The starting design is a 63-residue minibinder that sits against the PRC barrel domain of ribosome maturation factor RimM from Corynebacterium jeikeium. All structures and binding effects described here are inferred by computation rather than observed.

Target sequence: DDGFYDHELEGLTAYLLAPGTDLKGDEIQLGDLVGEVVAVEHTPAGQLLVILIDAESQLPTAGKEVLVPFRHQIVPVVDLEEEILVLTPPEGL

Starting design: PPAYVVFLPEILGSSDPDLLRVGREILAYARRRAANGGRPLRPAPSARAAADGEDRDYKARRR

Binder Tyr4 and Val6 form backbone hydrogen bonds with target Leu67, while binder Phe7, Glu10 and Ile11 cover a patch around target Ile74, Pro89 and Pro90. The binder's second helix crosses target Leu48 and Pro69 toward Glu41, and its tail lies against the target's N-terminus. Below, residues are the binder's unless assigned to the target.

The first design carries p.Ile26Thr + p.Lys59Pro. Ile26 rests on target Leu48 and Pro69, and Lys59 shares a backbone hydrogen bond with target Asp2. Here the pair raises predicted binding and becomes the running best. Thr26 keeps the contact with target Leu48, Val22 picks up target Pro69, and Pro59 lies against target Asp2 and Gly3. Proline may stiffen the tail, though neither mutation is tested alone.

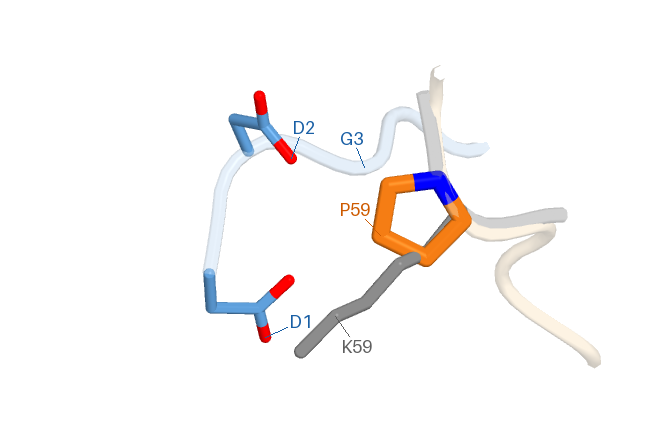
The p.Lys59Pro site with target Asp1, Asp2 and Gly3, showing the old side chain in gray, the new in orange and target residues in blue. Throughout, dashed lines are the polar contacts of just the one model drawn; the discussion ignores those that don't recur across predictions.

In the second helix, p.Glu25Trp + p.Tyr29His replaces a glutamate touching target Ala45 and a tyrosine that hydrogen-bonds to target Glu41 and covers target Thr43 and Leu48. When these mutations enter the running best, predicted binding is weakened, and they are dropped. Trp25 spreads over target Thr43 to Ala45, while His29 keeps the hydrogen bond but loses target Thr43. The smaller, more polar ring may cover this surface less well.

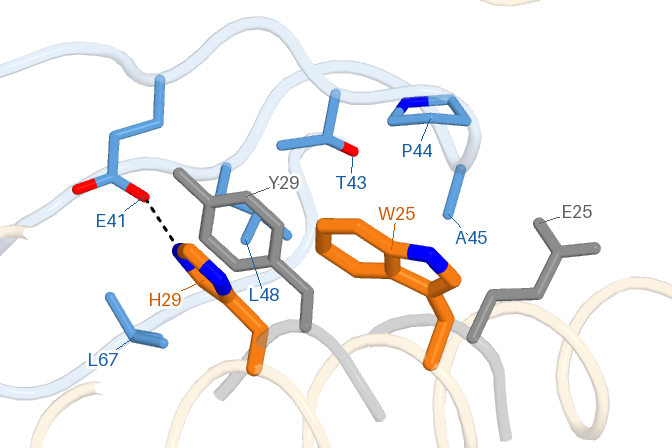
The p.Glu25Trp + p.Tyr29His sites with target Glu41, Thr43, Pro44, Ala45, Leu48 and Leu67.

With p.Thr26Ser + p.Arg63Glu, the old residues are a threonine on target Leu48 and a terminal arginine grazing target Tyr5. The effect on predicted binding is neutral, so the running best stands. Ser26 only brushes target Ala45, Leu48 and Pro69, and Glu63 still grazes target Tyr5, suggesting that neither old side chain contributes much.

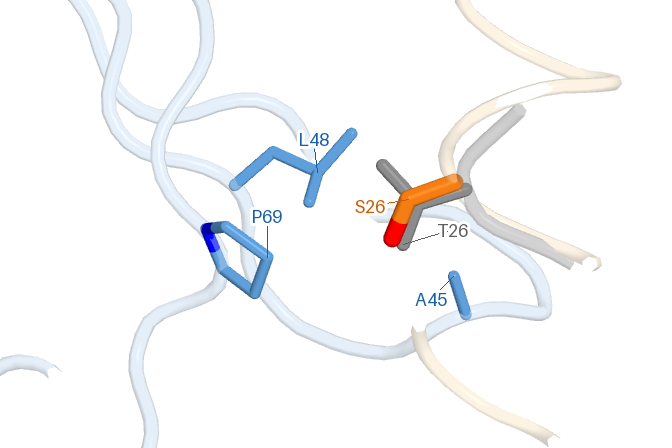
The p.Thr26Ser site with target Ala45, Leu48 and Pro69.

Next comes p.Val22Ser + p.Arg33His + p.Arg61Trp. Val22 touches target Pro69 and Arg71, Arg33 forms salt bridges with target Glu41 and Glu65, and Arg61 pairs with target Asp1. Here the mutations sharply lower predicted binding and are discarded. The binder cannot be placed reliably, so its new contacts are unknown. Removing two acid-facing arginines and a nonpolar contact is a plausible cause.

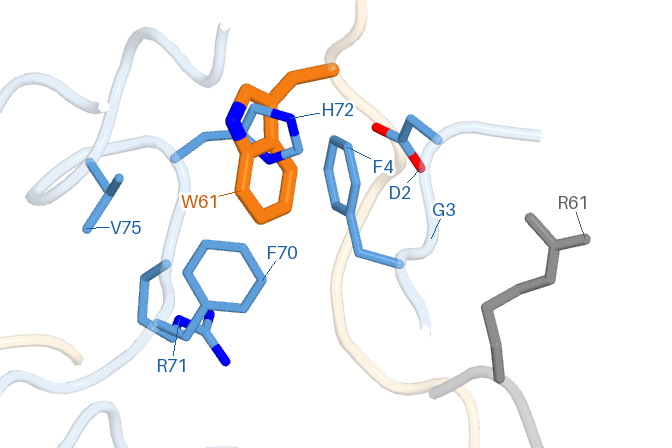
The p.Arg61Trp mutation overlaid on the earlier pose, with target residues including Asp2, Phe4, Phe70 and His72.

In p.Glu10Phe + p.Ala60Val + p.Arg61Lys, the same tail arginine changes along with Ala60, which skims target His42 and Gln47, and first-helix Glu10, which lies on target Pro89 and Pro90. When these are introduced, modelled binding is greatly weakened, and none is kept. Phe10 meets target Thr88 and Pro90, Val60 reaches target Phe70, and Lys61 lacks the salt bridge to target Asp1. Positive charge alone may not replace arginine's reach and broad hydrogen-bonding group.

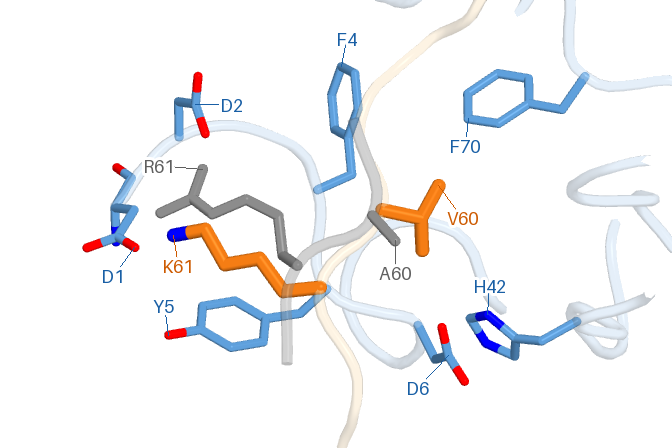
The p.Ala60Val + p.Arg61Lys sites with target residues including Asp1, Phe4, Tyr5, His42 and Phe70.

Near the binder's N-terminus, p.Tyr4Arg + p.Phe7Val replaces rings that rest on target Val66 and on target Ile74, Leu87, Thr88 and Pro89, respectively. The predicted effect on binding is strongly negative, and the pair is dropped. No dependable pose emerges, but a charged residue and a short one probably cover these largely nonpolar surfaces poorly.

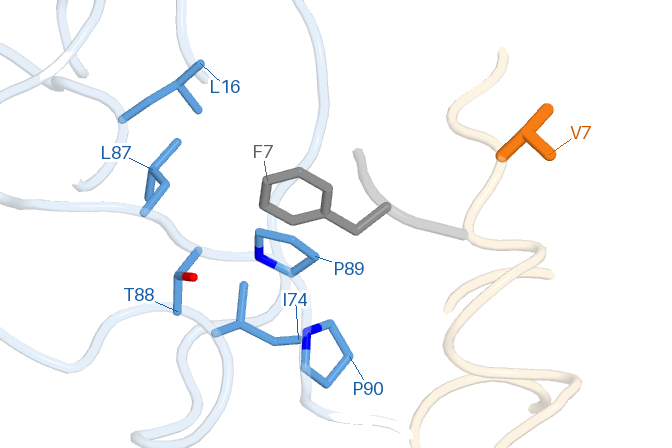
The p.Phe7Val mutation overlaid on the earlier pose, with target Leu16, Ile74 and Leu87 to Pro90.

The design p.Glu10Met + p.Arg62Phe alters the glutamate on target Pro89 and Pro90 and a tail arginine lightly touching target Tyr5. Here the pair lowers computed binding and is set aside. Phe62 meets target His42, but Met10 only skims target Ile74, Thr88 and Glu91. Phe7 and Ile11 also lose their contacts with the two prolines, so loosening this patch may outweigh the tail's new contact.

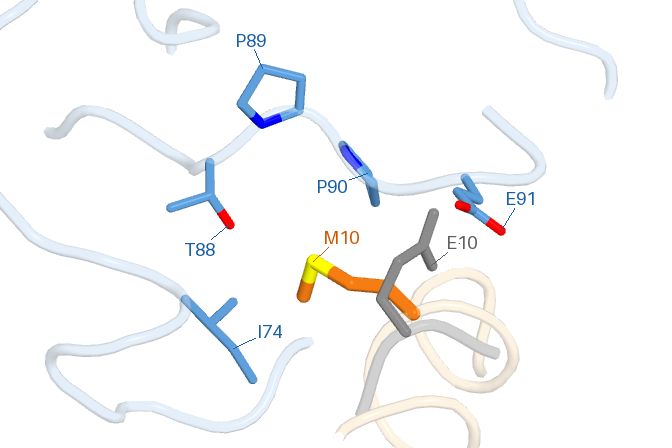
The p.Glu10Met site with target Ile74 and Thr88 to Glu91.

In the tail, p.Ala60Leu + p.Arg61Glu replaces the alanine near target His42 and Gln47 and the arginine that pairs with target Asp1 and lies along target Gly3 to Tyr5. When both enter the running best, predicted binding is weakened, so neither stays. Neither new residue holds a stable contact, and Pro59 leaves target Asp2 and Gly3. The target's acidic N-terminus probably repels the glutamate.

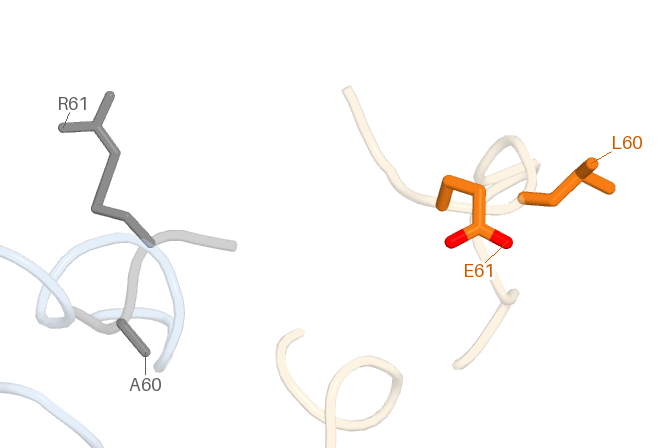
The p.Ala60Leu + p.Arg61Glu sites, with the old binder overlaid on the new pose and no target residue near enough to draw.

Another design carries p.Leu19Phe + p.Asp57Tyr. Leu19, in the second helix, touches target Pro90, while Asp57 lies against target Arg71 and hydrogen-bonds to target His72. The effect on modelled binding is strongly negative, and the running best stands. Phe19 adds contacts with target Arg71, Gln73 and Ile74, but Tyr57 finds no lasting partner. Losing the aspartate's polar anchor may cost more than the extra packing returns.

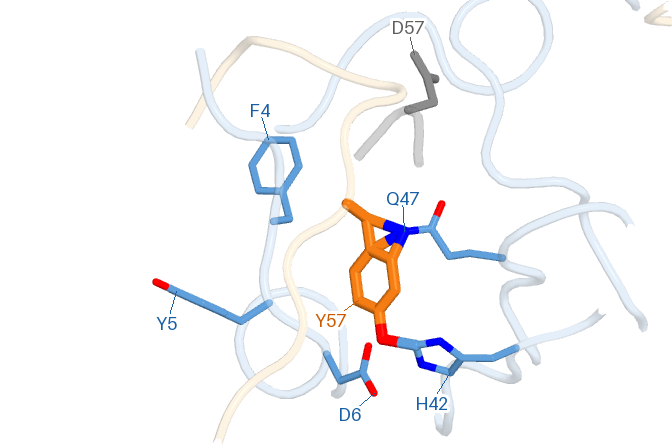
The p.Asp57Tyr site, with the old binder overlaid on the new pose, beside target Phe4, Tyr5, Asp6, His42 and Gln47.

With p.Glu10Gly + p.Asp57Glu, the residues changed are those on target Pro89 and Pro90 and on target Arg71 and His72. Here the pair greatly lowers predicted binding and is discarded. The pose is too uncertain to read. Glycine may destabilize the first helix as well as remove packing, and glutamate may be too long for the aspartate's hydrogen bonds.

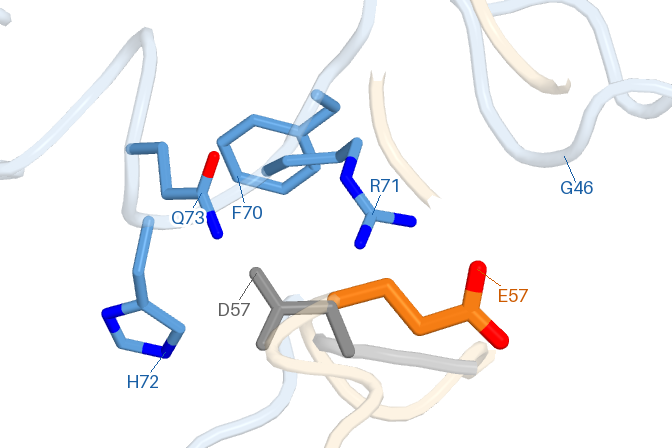
The p.Asp57Glu site with target Gly46 and Phe70 to Gln73.

The mutations p.Val5Trp + p.Val22Trp replace two valines on target Pro69, the first also touching target Leu67 and the second target Arg71. When they are introduced, computed binding is severely weakened, and both are dropped. The binder has no well-defined placement, perhaps because tryptophan is too bulky for one or both spaces.

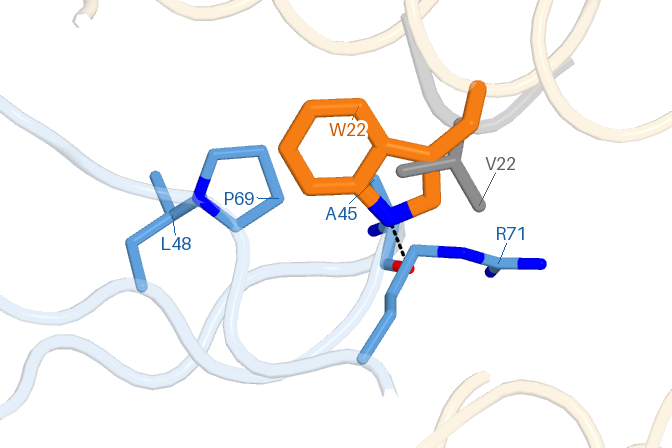
The p.Val22Trp site with target Ala45, Leu48, Pro69 and Arg71.

In p.Leu20Arg + p.Arg63Leu, the old second-helix leucine has no stable target contact, and the terminal arginine grazes target Tyr5. The effect on predicted binding is positive, making this the running best. The pose shifts, Leu63 settles on target Ile28, Leu30 and Ile84, and Asp18 gains a salt bridge to target Arg71. Either contact could help, as could having a polar residue at position 20, which stays off the target.

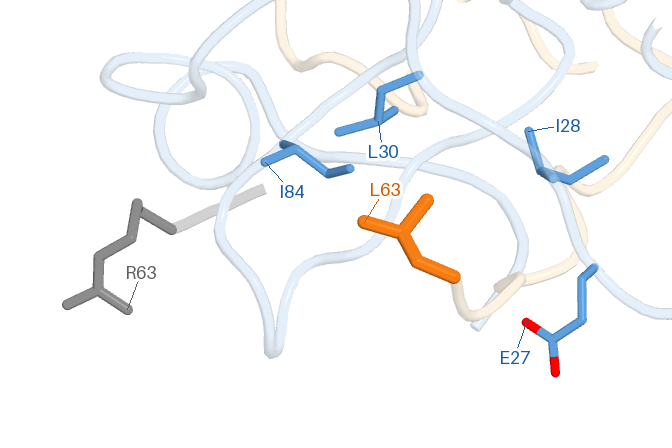
The p.Arg63Leu site, with the old binder overlaid on the new pose, beside target Glu27, Ile28, Leu30 and Ile84.

Next, p.Arg21Lys + p.Ala44Gly changes a second-helix arginine near the like charge of target Arg71 and a loop alanine brushing target Asp6. Here the pair keeps predicted binding about steady and is not carried forward. Neither new residue engages the target consistently, suggesting that both positions are peripheral in this pose.

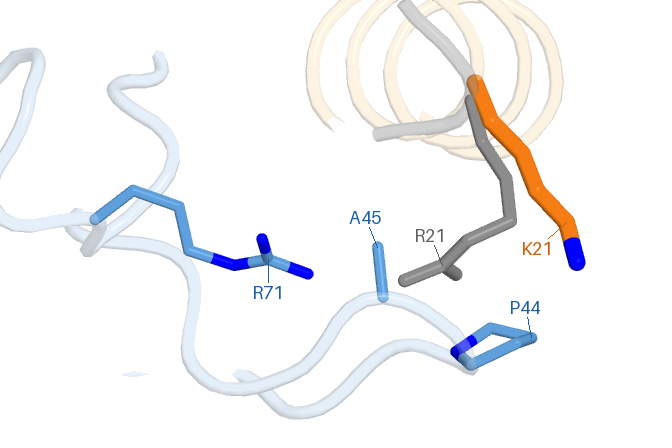
The p.Arg21Lys site with target Pro44, Ala45 and Arg71.

The design p.Gly13Arg + p.Ser46Pro alters a first-helix glycine and a loop serine, neither in regular contact with the target. When these enter the running best, modelled binding is improved, and both are kept. Arg13 and Ser15 form backbone hydrogen bonds with target Leu93 and Glu91, respectively, while Pro46 stays unengaged. Contacts of the new side chains do not explain the gain, which may come from a less flexible backbone.

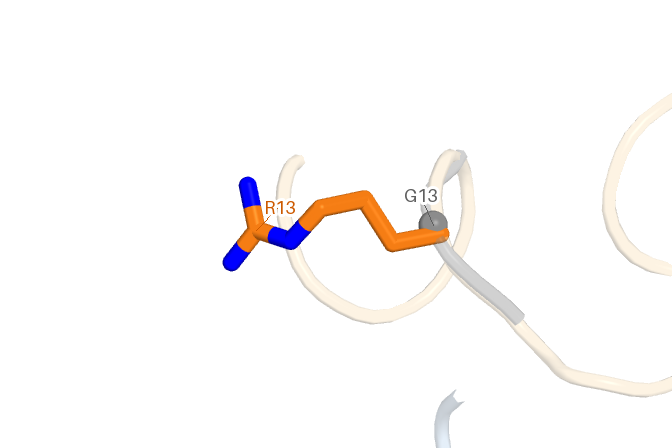
The p.Gly13Arg site, with no target residue near enough to draw.

Then comes p.Val6Phe + p.Arg42Pro + p.Leu63Arg. Val6 touches target Val66 and Val68, loop residue Arg42 has no stable partner, and Leu63 sits around target Ile28, Leu30 and Ile84. The effect on computed binding is positive, and all three join the running best. In a shifted pose, Phe6 keeps the valine's contacts and adds target Leu16, Val34, Leu59 and Leu87. Pro42 brushes target His42, and Arg63 disengages. Filling the hydrophobic pocket plausibly outweighs the lost terminal contacts, though a new backbone bond from Ala44 to target His42 may contribute.

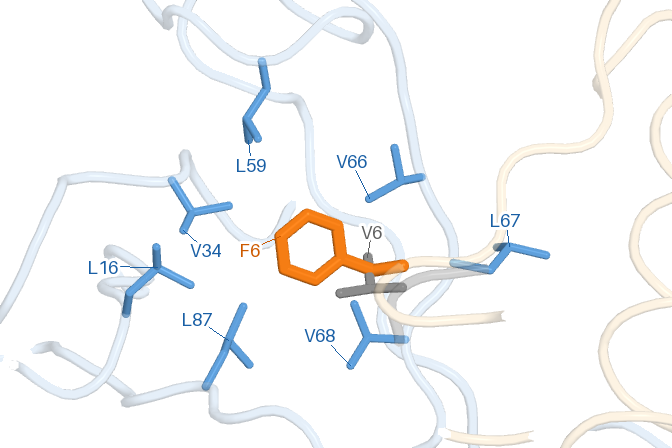
The p.Val6Phe site with target Leu16, Val34, Leu59, Val66, Leu67, Val68 and Leu87.

In the long loop, p.Ala44Ser + p.Glu54Ser replaces an alanine that touches target Pro44 and bonds to the backbone of target His42 and Thr43, plus a glutamate without a regular partner. Here the pair lowers predicted binding and is dropped. Ser44 keeps the same contacts and Ser54 gains none, so the mutated sites do not explain the result. The cost may be indirect, since Asp57 and Tyr58 lose hydrogen bonds to target His72 and Gln47.

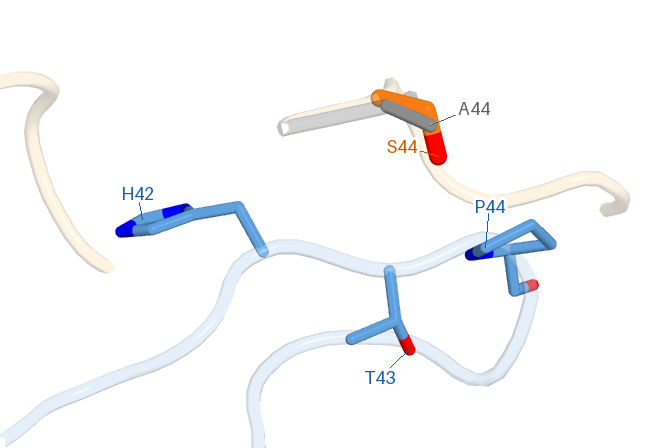
The p.Ala44Ser site with target His42, Thr43 and Pro44.

The best design overall carries p.Val6Phe + p.Gly13Arg + p.Leu20Arg + p.Ile26Thr + p.Arg42Pro + p.Ser46Pro + p.Lys59Pro, with position 63 back at arginine. It is predicted to bind far better than the start, and its interface is modelled with confidence.

Final design: PPAYVFFLPEILRSSDPDLRRVGRETLAYARRRAANGGRPLPPAPPARAAADGEDRDYPARRR

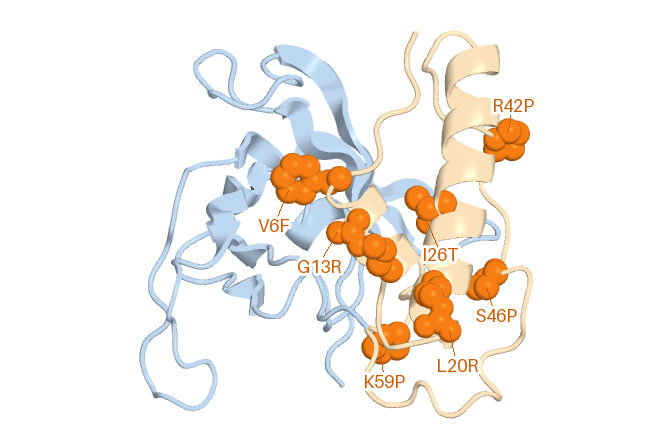
The whole final complex, with the target pale blue, the binder pale orange and side chains that differ from the start as orange spheres.

For this target, the predictions favor a binder that pairs its backbone with target Leu67 and surrounds that pairing with aromatic rings: Tyr4 on target Val66, Phe6 in the pocket lined by target Leu16, Val34 and Leu59, and Phe7 on target Leu87 to Pro89. They favor keeping Glu10 against target Pro89 and Pro90, compact Val22 and Thr26 over target Pro69, and Tyr29 and Arg33 facing target Glu41. In the tail, they favor the short acid Asp57 at target Arg71 and His72, Tyr58 against target Phe4 and Phe70, and Arg61 at target Asp1. Loop prolines at 42, 46 and 59 each accompany a predicted gain.

The predictions disfavor tryptophans at 5 and 22, losing the rings at 4 and 7, histidine at 29 or 33, and every replacement tried for Glu10, Asp57 or Arg61, even those that preserve charge. Because each design combines mutations, these preferences for single positions remain inferences.